# A helical minibinder against the toxin RelE

The starting design is a 78-residue minibinder that lays its second helix across the target, the addiction module toxin RelE from the Bacteroidota/Chlorobiota group. The structures and binding effects described here are model predictions, and experiments might show otherwise.

Target: MGHGRKPLYFHPSCEKDYKALSDDVQADAGYNLDLVQQGKAPEVSFGPLHSLGSGVMELRLDEDTDTYRVVYVAKFSEAVFVLDAFKKKSPTGSRFPKNITERIRQRYEQARRMNEQLSK

Starting binder: MSESAREILEKAAAAAKAKIDASDDPSVKARAKAKFLGDLKDEVAFFIQVYKQRGLPGTEEVKASAEALIREVEEVLR

Binder helix 2 spans the target's Y9 to S13 segment and its C-terminal helix. Binder F46, F47 and V50 form a nonpolar center, flanked by salt bridges from E43 to target R113 and from R54 to target E78. Helix 1 reaches target R113, Q117 and K120. Each trial mutates the best design so far, called the template.

## The loop after helix 2

Trial 1 is L56F, whose predicted affinity comes out about even with the template's. Binder L56 only grazes target L118, and phenylalanine does the same, so the larger side chain appears to find little extra surface. The template is unchanged.

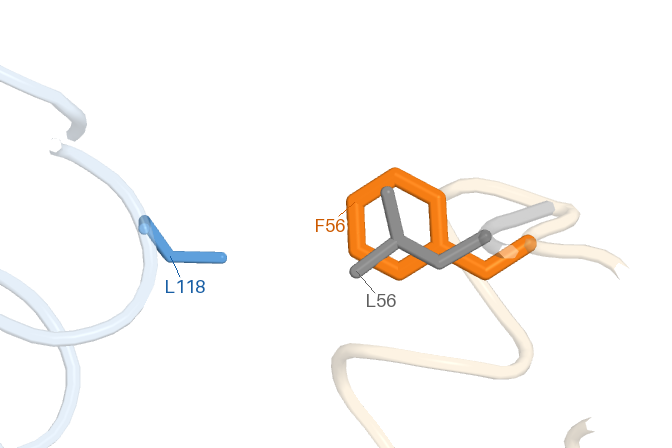
L56F beside target L118, with the old side chain in gray, the new one in orange and target residues in blue. Here and below, any dashes link polar atoms that lie close in one sampled model; the text counts only contacts that most of the models share.

## The central face of helix 2

In trial 2, introducing D42N/F47M sharply decreases predicted affinity. Binder D42 rests against target H11 and hydrogen-bonds to S13, while F47 covers target M114 and Q117. The variant cannot be placed reliably, so its contacts are unknown. Losing either the charge or the flat ring could be responsible.

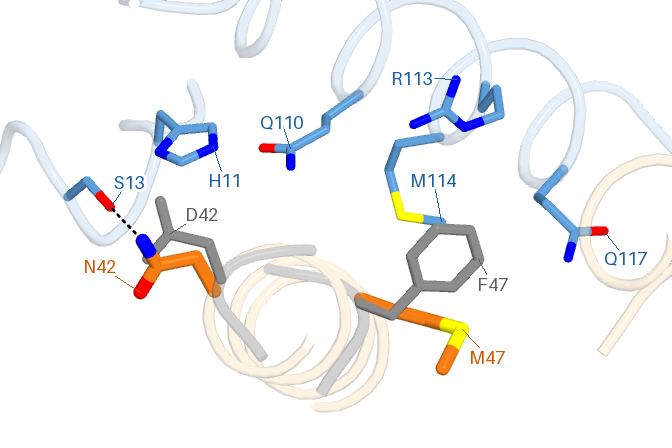
D42N/F47M with target H11, S13, M114 and Q117.

The effect of F46Q, in trial 3, is predicted to be strongly detrimental. Binder F46 sits among target H11, P12, F81, Q110 and A111, and with glutamine no dependable complex emerges. A polar amide probably pays too much to shed its water in this largely nonpolar pocket.

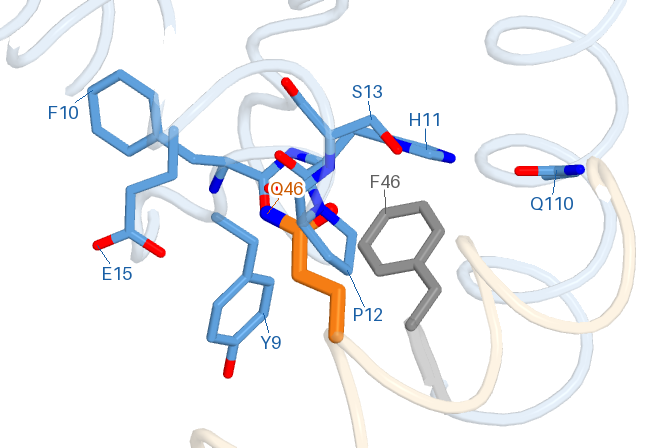
F46Q, laid onto the template's pose, with target H11, P12 and Q110.

Trial 4, I8W/E43R, falls far behind the template in predicted affinity. Both binder residues originally meet target R113, I8 by packing and E43 through a salt bridge. The variant's placement is uncertain, but an arginine facing an arginine could repel, and tryptophan could crowd the same spot.

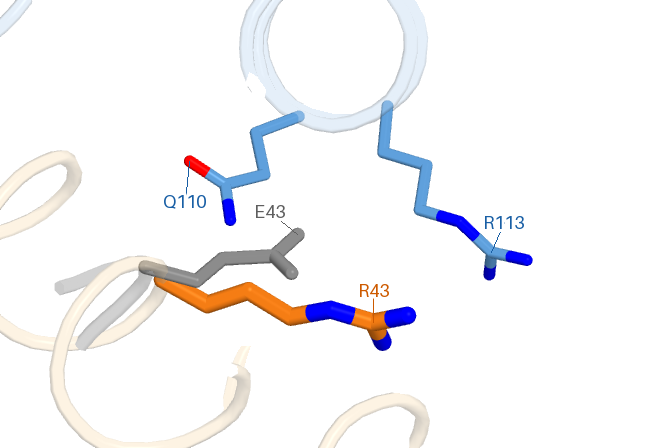
E43R with target Q110 and R113.

In trial 5, introducing D39N/D42E/F46L increases predicted affinity. Binder E42, longer than aspartate, keeps target H11 and S13 while adding a hydrogen bond to Q110 and a salt bridge to R107. L46 stays in the pocket, exchanging target A111 for M114. N39 retains a backbone hydrogen bond with target Q110 but leaves Q106. The glutamate's reach is a plausible benefit, though no mutation is tested alone. This variant becomes the template.

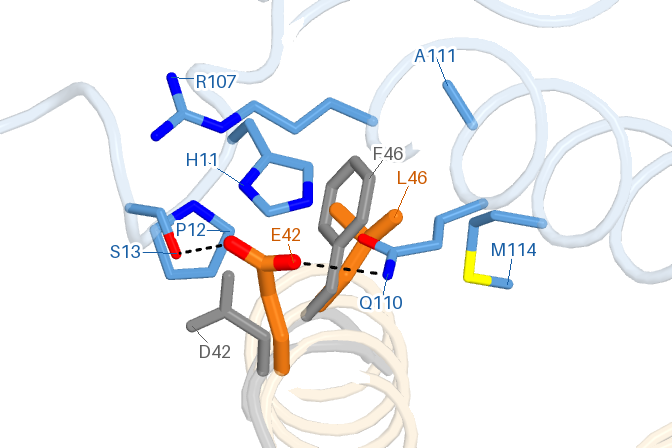
F46L and D42E with target H11, P12, S13, R107, Q110 and M114.

The predicted effect of E42N/R54K, in trial 6, is strongly detrimental. Binder N42 holds target H11 and S13 but loses Q110 and R107. K54 still lies against target Y9 and L118, but lacks the arginine's hydrogen bonds to Y9 and the E78 backbone, and its salt bridge to E78. Polar anchors thus go from both ends of the contact face, which likely explains the drop.

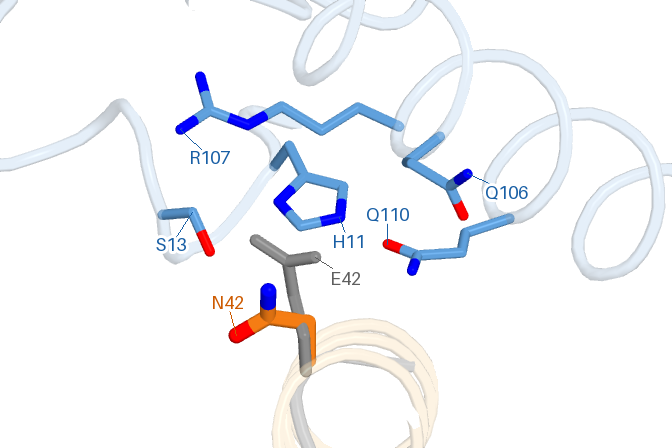
E42N with target H11, S13, R107 and Q110.

Trial 7, E42D/L46F, comes out behind in predicted affinity. Binder D42 hydrogen-bonds to target H11 and S13 but falls short of R107 and Q110, and F46 trades target M114 back for A111. Binder R54 also loses its hold on target Y9. Because N39 stays, this reversal supports E42 and L46 as a pair without separating them.

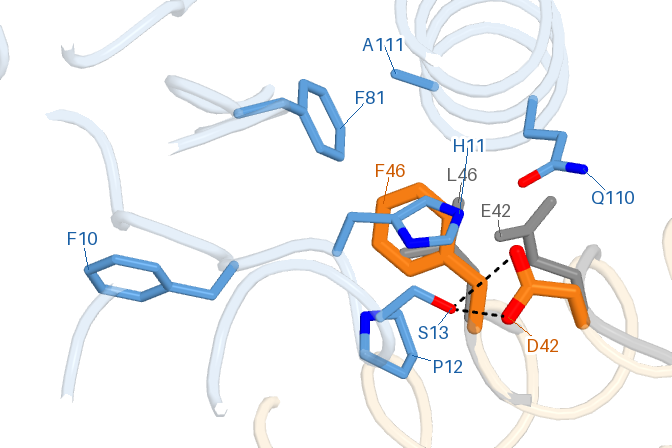
L46F/E42D with target H11, P12, S13, F81, Q110 and A111.

## Along the target's C-terminal helix

In trial 8, introducing E43Q/F47Y decreases predicted affinity. Binder Q43 replaces the salt bridge to target R113 with hydrogen bonds to R113 and the Q110 backbone. Y47 keeps target M114 but loses Q117, and binder E42 loses its bridge to target R107. The tyrosine hydroxyl may fit poorly, but the cost cannot be assigned to one mutation.

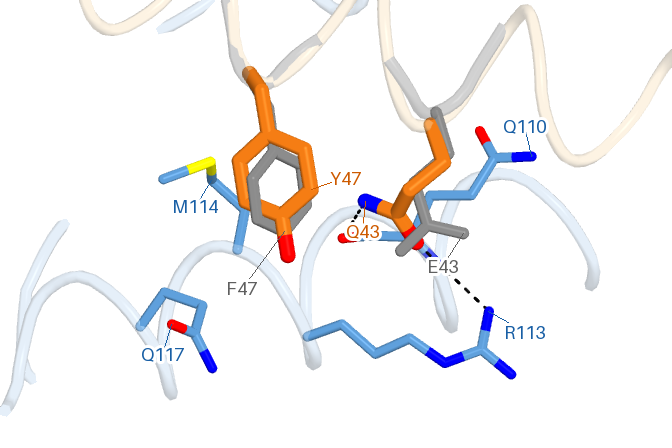
E43Q/F47Y with target Q110, R113, M114 and Q117.

The effect of E42Q/F47Y, in trial 9, is also predicted to be detrimental. Binder Q42 has glutamate's length without its charge, and only brushes target H11, S13, Q106 and Q110. Y47 keeps both target M114 and Q117 this time, but neighboring binder Y51 loses them, and R54 loses its bridge to target E78. Length alone seems insufficient at position 42, although the tyrosine may share the blame.

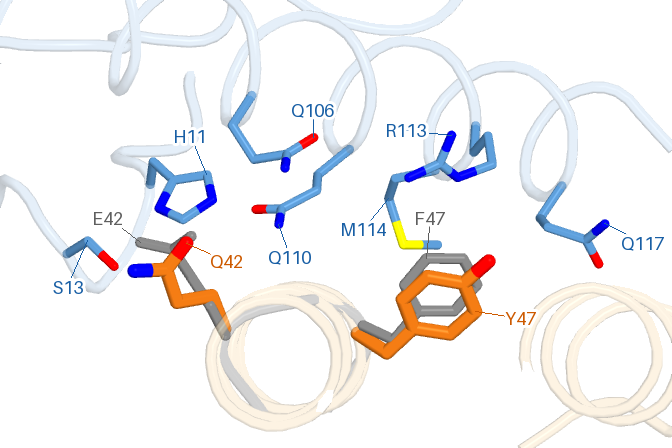
E42Q/F47Y with target H11, S13, Q110, M114 and Q117.

Trial 10, Q49H/Y51F, comes out about even in predicted affinity. Binder H49 stays against target P12 but drops the hydrogen bond to the F10 backbone. F51 keeps target M114 and, lacking a hydroxyl, gives up the bond to Q117. These bonds may be worth little, or a new one from binder N39 to target Q106 may compensate. The template stays.

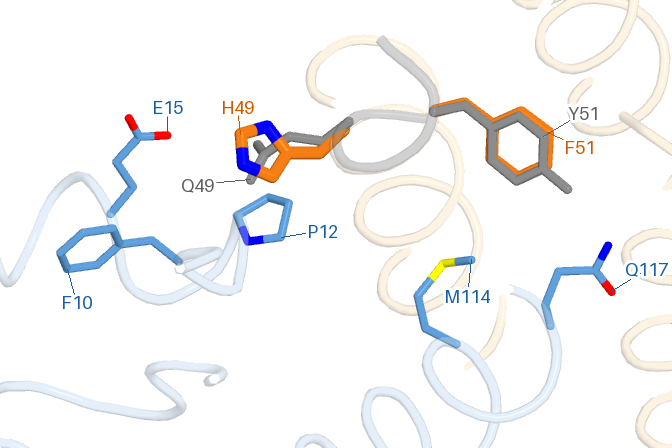
Q49H/Y51F with target F10, P12, M114 and Q117.

## Where both binder helices meet R113 and Q117

In trial 11, introducing A12L increases predicted affinity. Binder A12 has no lasting contact with the target, and leucine only skims target R113. Binder S4 and N39 gain hydrogen bonds to target Q117 and Q106, while E42 loses its bridge to target R107 and Y51 its bond to target Q117. These contacts do not clearly explain the gain; leucine may help seat helix 1. L12 enters the template.

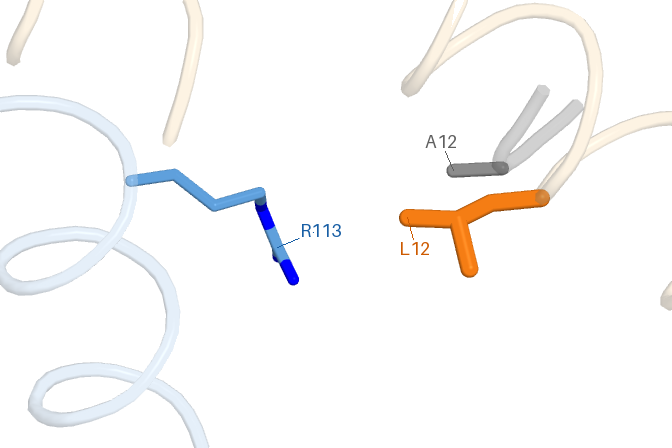
A12L beside target R113.

The predicted effect of R6V/Y51F, in trial 12, is detrimental. Binder position 6 stays clear of the target before and after, and either ring at 51 contacts target M114. Elsewhere, binder L46 loses target F81 while helix 1 gains contacts. The cause is unclear, though valine's low helix propensity could weaken helix 1.

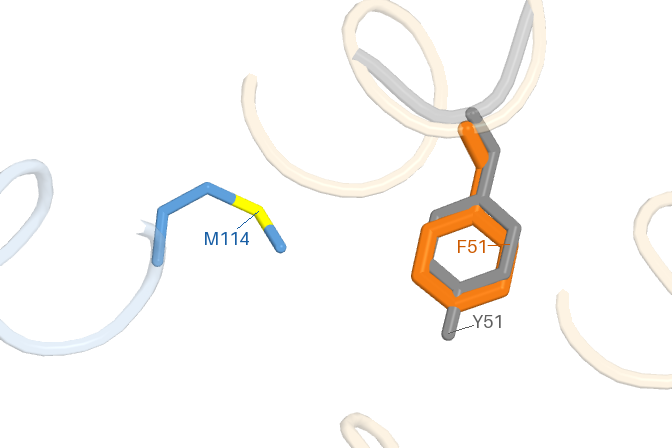
Y51F beside target M114.

Trial 13, E43Q/Y51F, comes out ahead in predicted affinity. Binder Q43 again exchanges the salt bridge for hydrogen bonds to target R113 and the Q110 backbone, and now F51 reaches target Q117 as well as M114. An amide can both donate and accept hydrogen bonds, which may suit this position. Neither mutation helped overall in its earlier pairings, so the partner mutation or the template seems to matter. Both are carried forward.

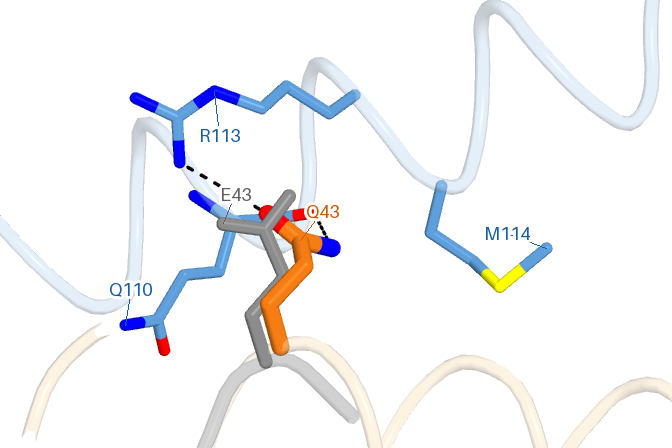
E43Q with target Q110, R113 and M114.

In trial 14, introducing I8A/V44A increases predicted affinity. Binder A8 gives up isoleucine's contact with target R113 and just reaches Q117, while position 44 remains off the interface. Binder F47 now meets target R113, and S4 regains a hydrogen bond to target K120. Smaller, helix-favoring side chains may let the helices settle better against the target. Both alanines join the template.

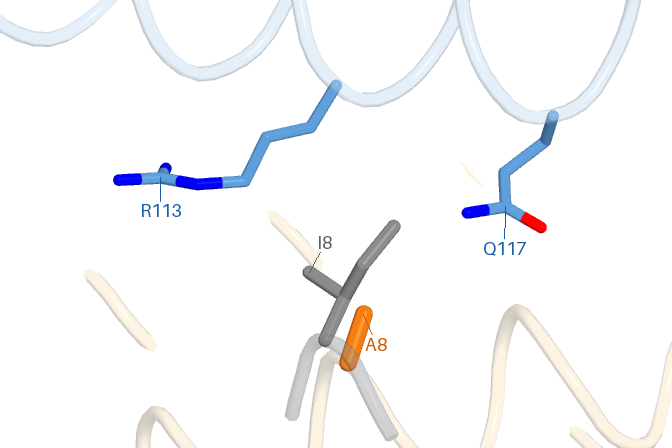
I8A with target R113 and Q117.

## The patch around Y9, M114 and L118

The effect of N39Q/F47W/V50F, in trial 15, is predicted to be strongly detrimental. Binder Q39 loses target Q106 and the hydrogen bond to Q110. W47 shifts from target R113 toward L118, and F50 meets the same target residues as valine: Y9, M114 and L118. Binder S4 loses its hydrogen bonds, and binder K11 comes near the like-charged target K120. The added bulk may be displacing helix 1.

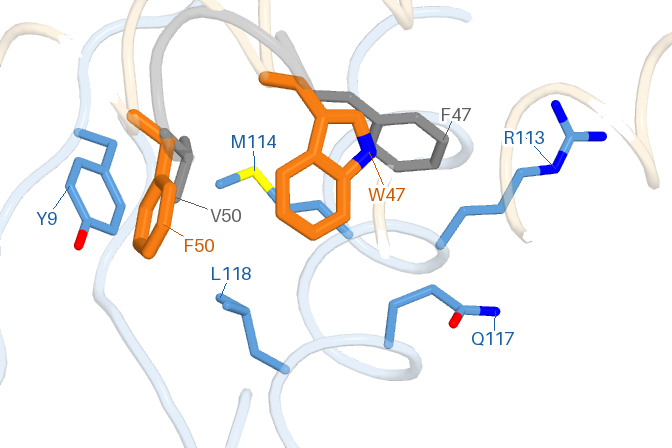
V50F and F47W with target Y9, R113, M114, Q117 and L118.

Trial 16, L12E/Q53L, falls far behind in predicted affinity. Binder E12 gains a salt bridge to target R113, and L53 rests on target Y9 as glutamine did. The contacts do not account for the loss. Position 12 may need a nonpolar side chain, or position 53 a polar one.

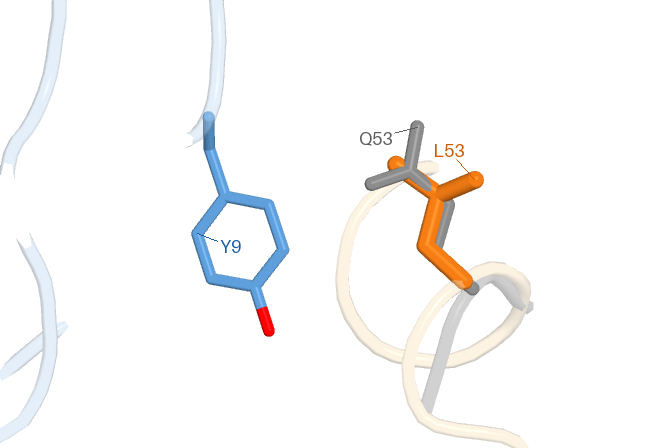
Q53L beside target Y9.

In trial 17, introducing L56A leaves predicted affinity about unchanged. The binder's faint contact with target L118 disappears. With phenylalanine also neutral here, this loop position seems to contribute little, and the template keeps leucine.

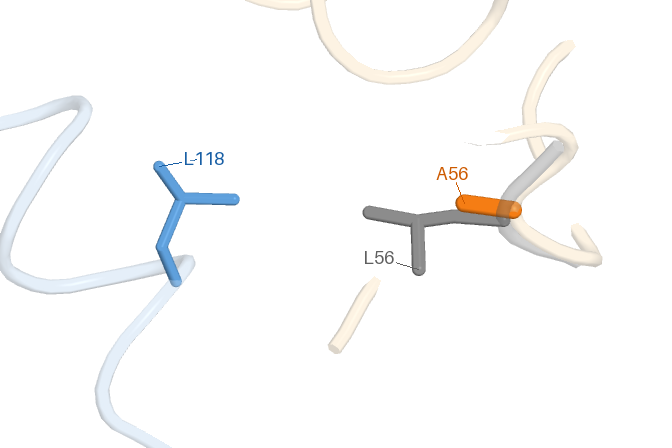
L56A beside target L118.

The predicted effect of F47W/F51Y, in trial 18, is strongly detrimental. Binder F47 spans target R113, M114 and Q117, with F51 also on M114, but the variant yields no trustworthy arrangement. Earlier templates accommodated Y51, whereas both W47 variants fare badly, so tryptophan is the likelier cause.

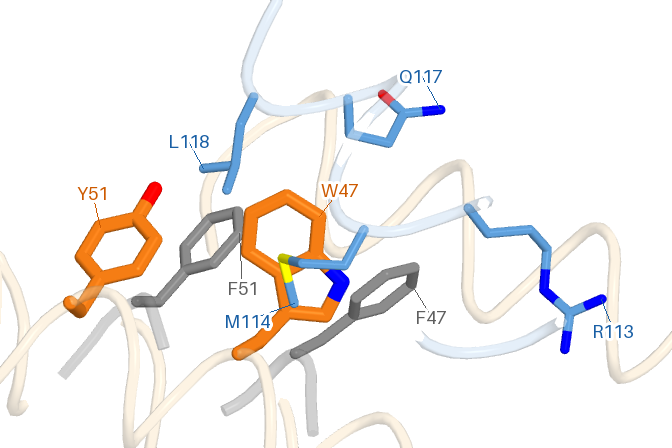
F47W/F51Y with target R113, M114, Q117 and L118.

## What the RelE surface asks of a binder

The best design is the template from trial 14, carrying I8A/A12L/D39N/D42E/E43Q/V44A/F46L/Y51F. Its interface is modelled with confidence, and its predicted binding is far better than the starting design's.

Final binder: MSESAREALEKLAAAAKAKIDASDDPSVKARAKAKFLGNLKEQAALFIQVFKQRGLPGTEEVKASAEALIREVEEVLR

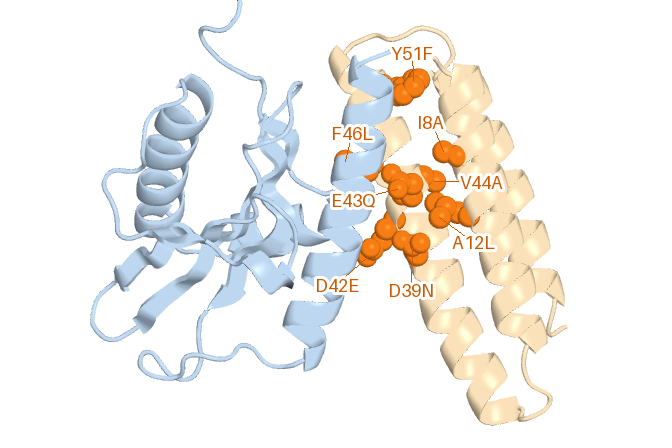
The final complex, with the target in pale blue, the binder in pale orange and side chains that differ from the start as orange spheres.

The predictions favor a nonpolar center of moderate size. Binder L46 sits between target P12, Q110 and M114, while F47, V50 and F51 gather around target M114. Every variant that replaces F47 does worse, though always alongside other mutations.

Around that center, they favor polar side chains of suitable reach: binder E42 for target S13 and Q110, N39 for Q110, Q43 for R113 and the Q110 backbone, and R54 for Y9. On helix 1, binder S4 and A5 hold target Q117, with a small residue preferred at 8 and leucine at 12. Position 56 tolerates large and small nonpolar residues.

The predictions disfavor glutamine in the pocket at binder position 46. From combined mutations, they also argue against a shorter or uncharged residue at 42, arginine at 43, lysine at 54 and extra bulk at 8, 47 or 50. Salt bridges alone are a poor guide on this surface, since improved designs lose them and a much poorer one gains one.